# Design review: a minibinder for nucleoid-associated protein ENT48_03790

Target, ENT48_03790 from unclassified Chloroflexota (possibly a single domain): MAKLKGHRPPPGMNAGLMERLARLQDEMRQVQDQLAQERLTVQAGGGAVTVVIDGRQRLHRIEIAPEALASGDREMLQDLLVVALNNALERSQTLAAERLQGLNAGLGLPGL

Starting binder, 75 residues: QELTLNKITMKAFLRAIFKIFAEENYGPVDAEKFEELKEKYKDDLDEVLEKIEREPEMYFSEIGMAVAEIFEKNQ

Structure prediction before any mutation:
Amino acid sequence: MAKLKGHRPPPGMNAGLMERLARLQDEMRQVQDQLAQERLTVQAGGGAVTVVIDGRQRLHRIEIAPEALASGDREMLQDLLVVALNNALERSQTLAAERLQGLNAGLGLPGL
Amino acid sequence: QELTLNKITMKAFLRAIFKIFAEENYGPVDAEKFEELKEKYKDDLDEVLEKIEREPEMYFSEIGMAVAEIFEKNQ
Repeated sequence: MAKLKGHRPPPGMNAGLMERLARLQDEMRQVQDQLAQERLTVQAGGGAVTVVIDGRQRLHRIEIAPEALASGDREMLQDLLVVALNNALERSQTLAAERLQGLNAGLGLPGL
Repeated sequence: QELTLNKITMKAFLRAIFKIFAEENYGPVDAEKFEELKEKYKDDLDEVLEKIEREPEMYFSEIGMAVAEIFEKNQ
């Protein structure tokens, strides 16, 4: 390509490379948009705490069952929140990995 | 854990971008050639990976320029 000393690559060679890069960027943007649209629901304490998270690790909703709130056990509720939130984060990371792996397989890229 | 998600995405970008530049410099790159070129440019790629690990996020163009520099300085 441009490995020869004194050889100036034609502008079309650079344009082709930029087109491939732009196409890759668009495909990765589509994966990121898909992840932002996907919703995961995680519960802890038999439904005492419910968390909704997307594939980009953005929390969308926390629901606390009325009986869990009425119990007055603040420490138990805080513990359930930590459990639900950590599980939600883990599942969001797994979803992201799955979508990126599917995209890389379609691109024929090894080791992604 | 926002950094973990961004790192996964940026590492996937790095691999894809590296293959694109490798193909511009070496012609078609199959899996065996890809591993050979990754080893050839290992120190340069490790530098980019270290930058990715330090940054909470990077722009696609920043990764593209880093890879372009790898191939330009080795001409």

The starting site centres on a hydrophobic helical face of the target, formed by L17, L21, L24 and M28. The binder covers it with T9, F13, A16, I17, I20 and F21 from helix 1 and F60 from helix 3. Binder E23 and E24 form salt bridges with target R20, while binder R15 and K19 reach the target's C-terminal loop.

All structures and binding effects described here are computed predictions, not measurements. Each candidate is compared with the parent sequence, meaning the best design up to that point.

## Helix 1 and the N-terminal loop

In the K19→M, I20→Y candidate, predicted recognition of the target is poorer. In the parent sequence, K19 hydrogen-bonds to the backbone of target G108 and lies against L109, while I20 nestles among target R20, L21 and L24. Tyrosine may be too bulky there, but the candidate cannot be placed reliably and the edits are not separated.

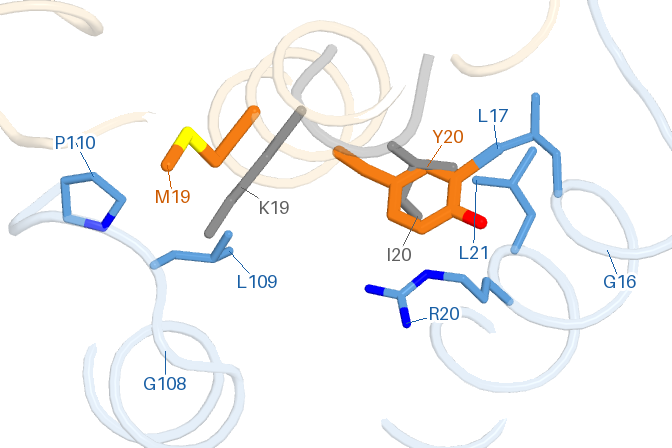
I20→Y and K19→M near target R20, L21, G108 and L109, with old side chains gray, new ones orange and target residues blue. Here and below, any dashes link polar atoms that lie close in one sampled model; only those that persist from model to model count as bonds in the text.

For E2→K, predicted affinity shows no departure from the parent sequence. The binder shifts position, but neither charge gives this loop residue a lasting target contact.

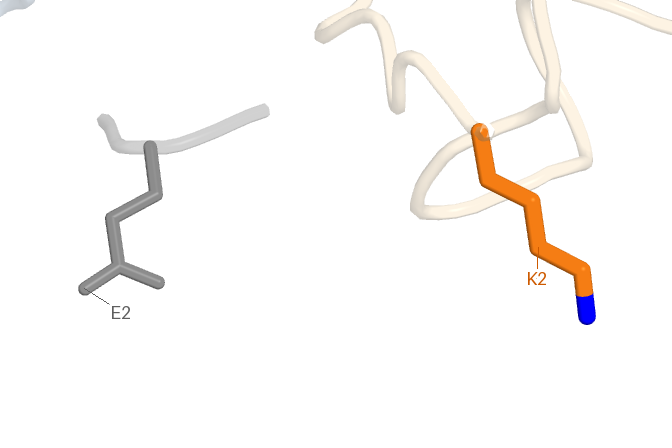
E2→K, with the old binder laid onto the new pose and no target residue close enough to draw.

Carrying F21→V, the binder is essentially unchanged in modelled binding. The smaller helix 1 side chain keeps target L17 but loses L21. The pose moves and binder K19 loses its bond to target G108, so both lost contacts appear dispensable here.

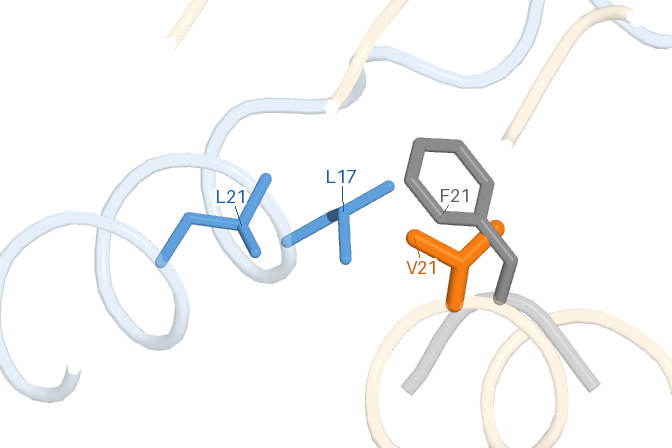
F21→V beside target L17 and L21.

Under T4→I, predicted affinity goes up. Threonine has no stable partner on the target, whereas I4 hydrogen-bonds to target Q32 through its backbone. Binder T9 also gains packing and a hydrogen bond with Q32, and binder L3 meets target Q25. Since I4 bonds through the main chain, it may help by settling the loop's conformation. The edit is carried forward.

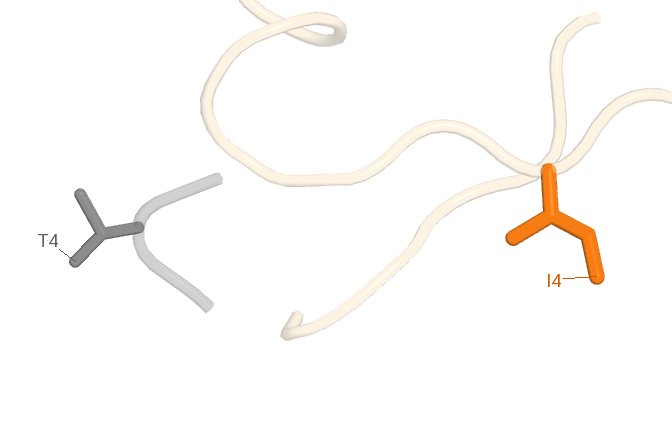
T4→I, with the old binder superimposed on the new pose and no target residue within drawing range.

In silico, F13→Y should not alter affinity. Either ring rests on target L24 and M28, so the hydroxyl adds no evident contact from helix 1. Binder E24 loses its salt bridge to target R20 without apparent net cost.

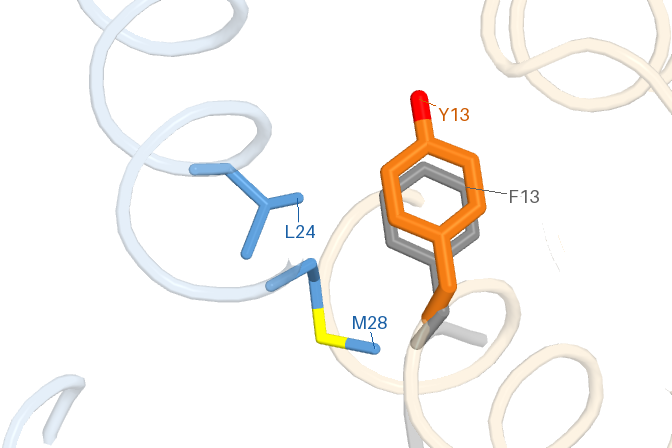
F13→Y against target L24 and M28.

## The binder's C-terminal end

With E72→D, predicted recognition remains intact. The shorter acid in helix 3 picks up a contact with target P11 where glutamate has no steady one, but this peripheral packing seems to count for little.

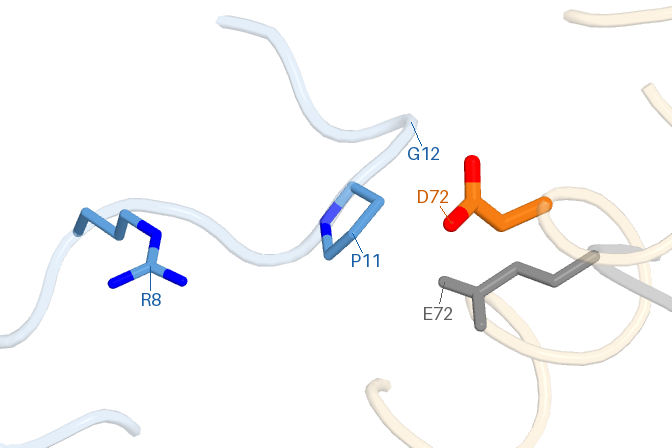
E72→D near target R8, P11 and G12.

Computed affinity for Q75→T is level with the parent sequence. Neither polar side chain holds on to the target from the end of the chain.

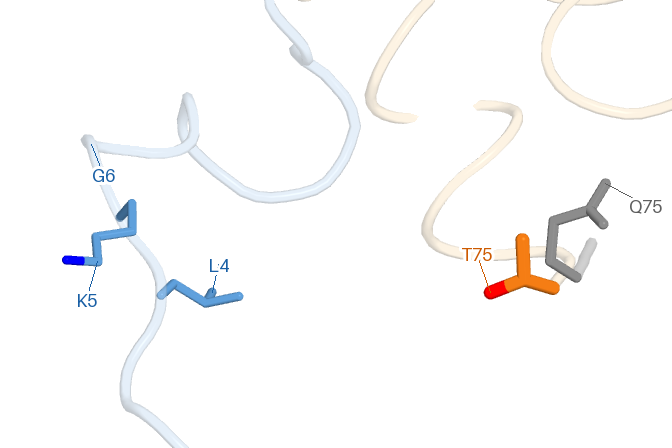
Q75→T near target L4, K5 and G6.

## The early turns of helix 1 and their surroundings

Carrying A12→M, the binder is impaired in predicted binding. Alanine sits against target L100, and methionine extends to A97 as well. However, binder I4 loses its hydrogen bond to target Q32, and binder T9 no longer packs there. The longer side chain may wedge this end of the binder away from Q32.

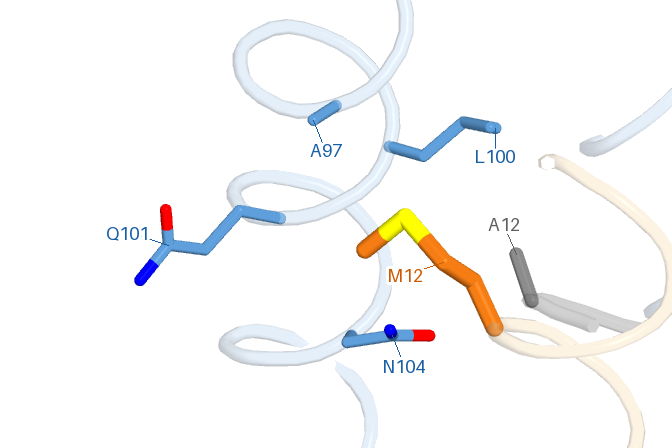
A12→M among target A97, L100, Q101 and N104.

Under A31→N and L49→F, both in helix 2, expected affinity holds steady. Neither original residue engages the target; N31 only grazes target P110, and F49 stays uninvolved. Binder L3 gains a backbone hydrogen bond to target Q25, while binder F34 leaves target L109.

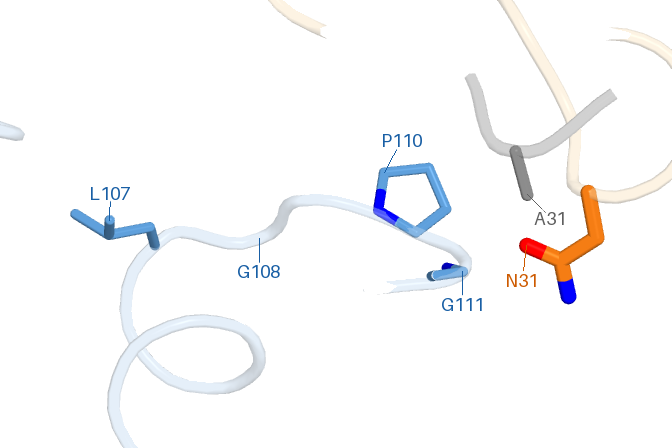
A31→N near target L107, G108, P110 and G111.

By calculation, K11→R should leave affinity where it is. Neither basic side chain finds a stable partner from this helix 1 position. The bond from binder L3 to target Q25 appears again, also without evident benefit.

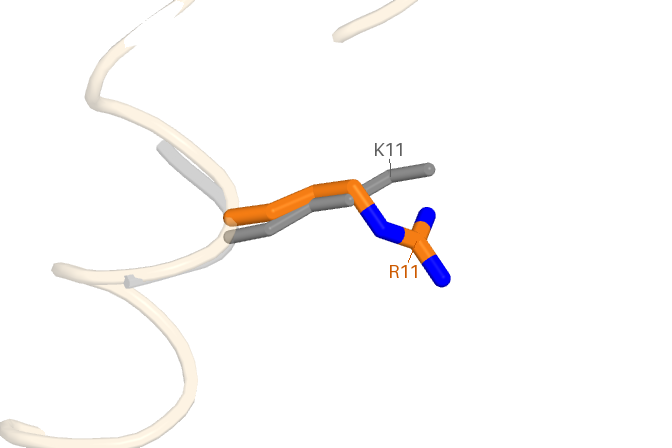
K11→R, with no target residue near enough to show.

In the T9→E candidate, predicted recognition is better. Glutamate retains threonine's packing on target M28 and Q32 and its hydrogen bond to Q32, then adds contact with target L100 and a salt bridge to R56. Length and charge probably both help: the methylenes can lie along hydrophobic surface while the carboxylate reaches the arginine. E9 joins I4 in the parent sequence.

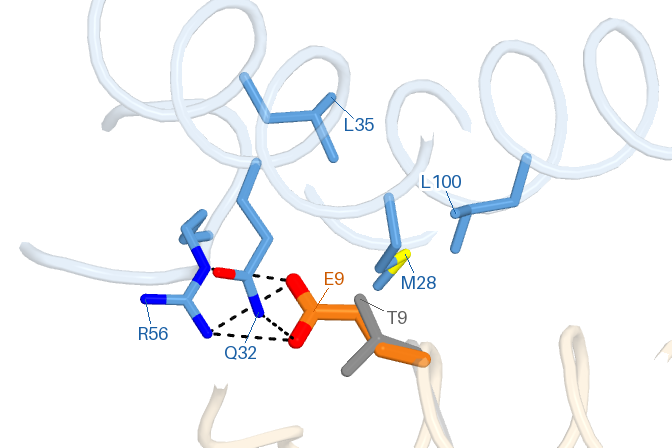
T9→E among target M28, Q32, L35, R56 and L100.

For E2→Q, modelled affinity matches the parent sequence. The loop residue exchanges packing on target M1 for a glancing contact with Q25. Binder K19 bonds to the backbone of target L107 and binder F34 gains target L109, with no clear net effect.

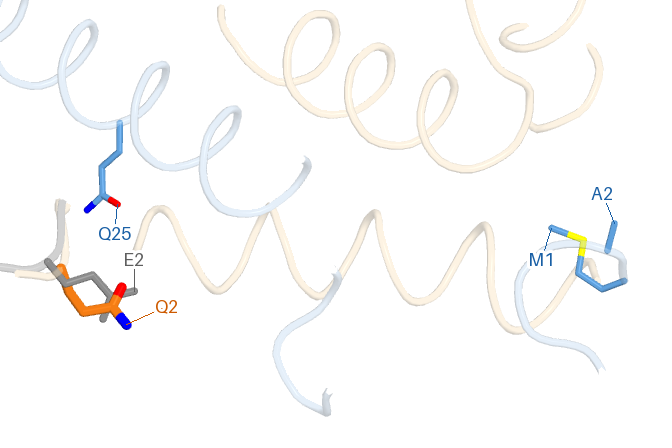
E2→Q near target M1, A2 and Q25.

## The middle of helix 1

Carrying F13→A and K19→L, the binder is greatly improved in predicted binding. F13 contacts target L24, M28, L100 and L103, whereas alanine keeps only M28. L19 gives up lysine's hydrogen bond to target G108 but stays against L109, a natural partner for leucine.

Binder L14 now meets target L112, and binder R15 gains hydrogen bonds to the backbones of target G106 and L109. The pair may let the target's C-terminal loop settle more closely along helix 1, though neither edit can be credited alone. Both are carried forward.

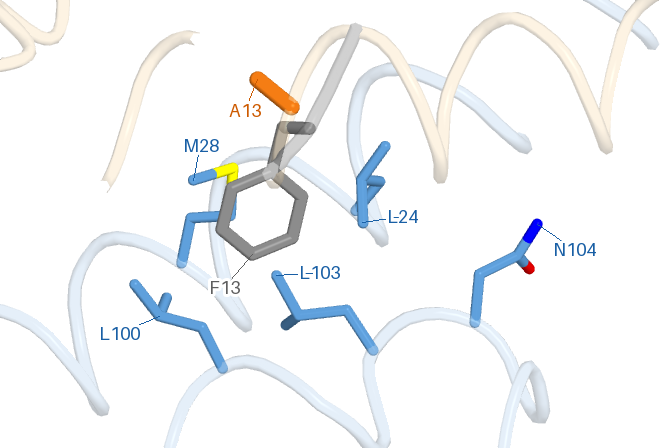
F13→A among target L24, M28, L100, L103 and N104.

Under E2→D and A16→F, predicted affinity stays about the same. D2 replaces faint contacts with a hydrogen bond to target Q25. A16 touches target L24 and bonds to N104 through its backbone, while phenylalanine spreads across target L24, L100, L103, N104 and L109. Binder L14 loses target L112, however, and binder R15 loses its bonds to target G106 and L109, which may cancel the added packing.

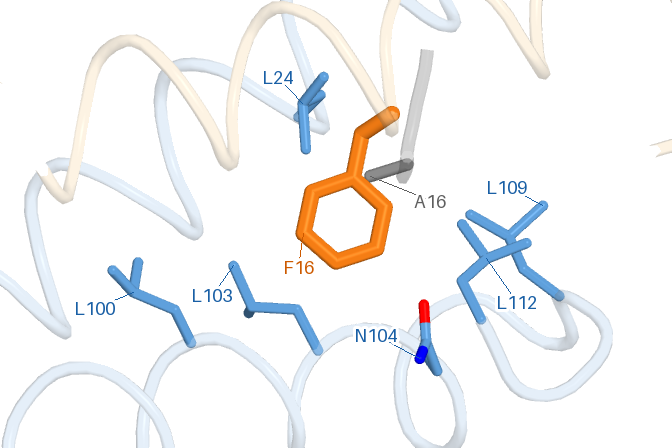
A16→F among target L24, L100, L103, N104 and L109.

## The ends of helix 1 and the flanking contacts

In silico, N6→V with E23→D should lower affinity. Loop residue 6 only brushes target R56 and Q57 in either form, and D23 keeps the salt bridge to target R20 while adding L107. Binder I8 and A16 gain packing, but binder Q1, A13 and L14 lose their respective links to target R29, M28 and L112. The local contacts do not explain the decline; these scattered losses might.

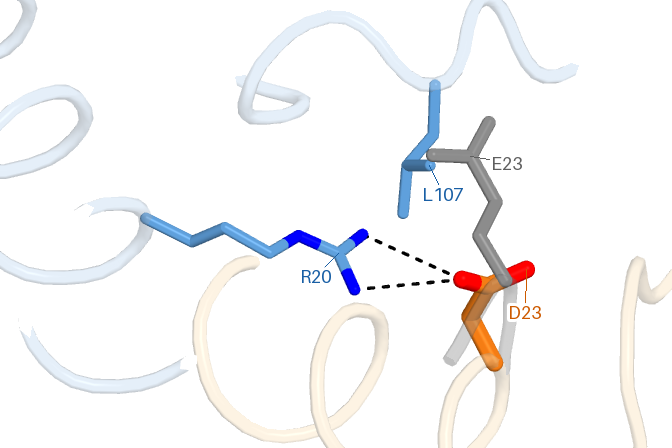
E23→D beside target R20 and L107.

In the L5→Y, I8→V candidate, modelled recognition is poorer. V8 retains target Q93 and A96 and adds A97, but Y5 loses leucine's hold on target M28. Binder L3 also leaves target Q25 and M28, and binder Q1 loses its bond to target R29. Although binder E2 and E9 pick up R29 and M28 respectively, a disturbed N-terminal loop is a plausible cause. Neither edit is tested alone.

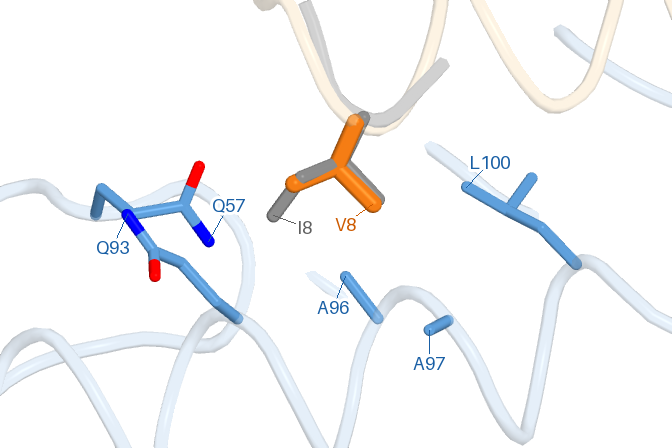
I8→V near target Q93, A96, A97 and L100.

For Q1→D with E24→D, computed affinity does not depart from the parent sequence. Residue 1 bonds to target R29 through its backbone, which both amino acids can supply. The shorter D24 keeps target L17 but loses the R20 salt bridge, again suggesting that this bridge is optional.

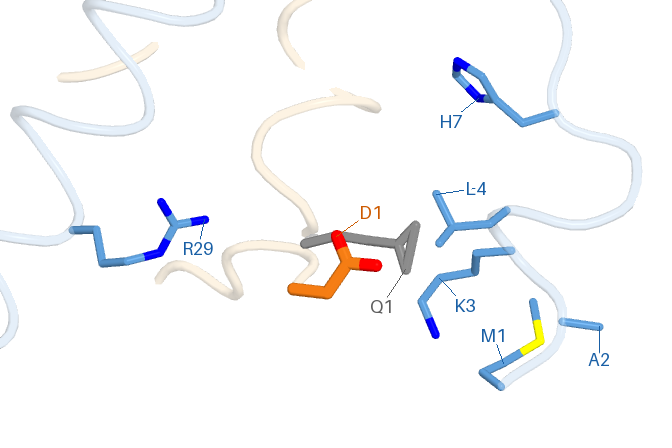
Q1→D near target M1, H7 and R29.

Carrying R15→T and S61→Y, the binder is about unchanged in predicted binding. Threonine lacks arginine's hydrogen bonds to the backbones of target G106, L109 and P110, and lies against N104 and L112. In helix 3, Y61 meets target H7, where serine only skims target L4. Binder L19 and F34 move from target L109 to L107, so the loop may accept more than one arrangement, or one edit may offset the other.

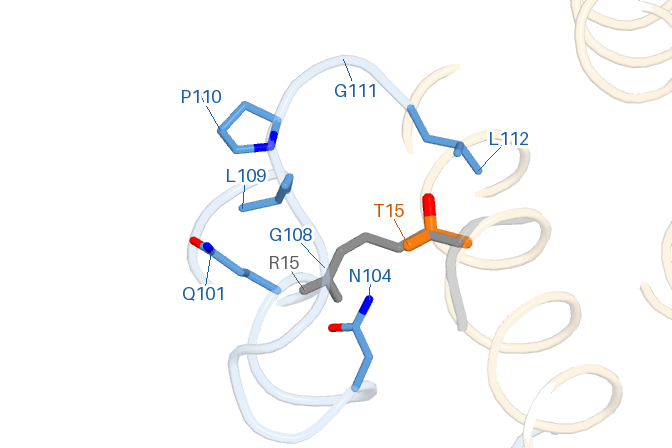
R15→T near target N104, L109, P110 and L112.

## The whole interface

The best design of the series carries T4→I, T9→E, F13→A and K19→L, and is predicted to bind far better than the start, with a confidently modelled interface.

Its sequence: QELILNKIEMKAALRAIFLIFAEENYGPVDAEKFEELKEKYKDDLDEVLEKIEREPEMYFSEIGMAVAEIFEKNQ

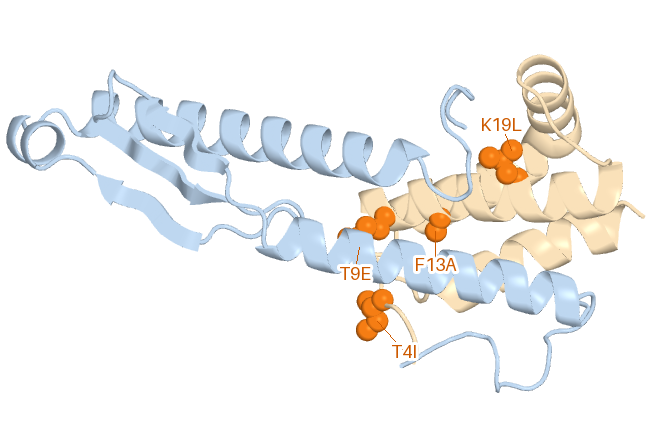
The final complex, with the target pale blue, the binder pale orange and side chains that differ from the start as orange spheres.

The predictions favor a hydrophobic binder face, with I17, I20, F21 and F60 covering target L17, L21, L24 and M28, and an acid at 23 facing target R20. At the N-terminal end, they favor leucines at 3 and 5 against target M28, isoleucine at 4 with its backbone bonded to target Q32, and glutamate at 9 reaching target Q32 and R56.

Along helix 1, they favor alanine at 12, and alanine at 13 paired with leucine at 19. Binder L14, R15, L19, F34 and K38 then hold the target's C-terminal loop, although R15 is replaceable alongside S61→Y. Extra bulk at 16, tested with E2→D, brings no predicted gain, nor do the single edits at 2, 11, 72 and 75.

The predictions argue against methionine at 12 and against three pairs: K19→M with I20→Y, N6→V with E23→D, and L5→Y with I8→V. Added local packing is best weighed against what it displaces, especially around target Q32 and the C-terminal loop.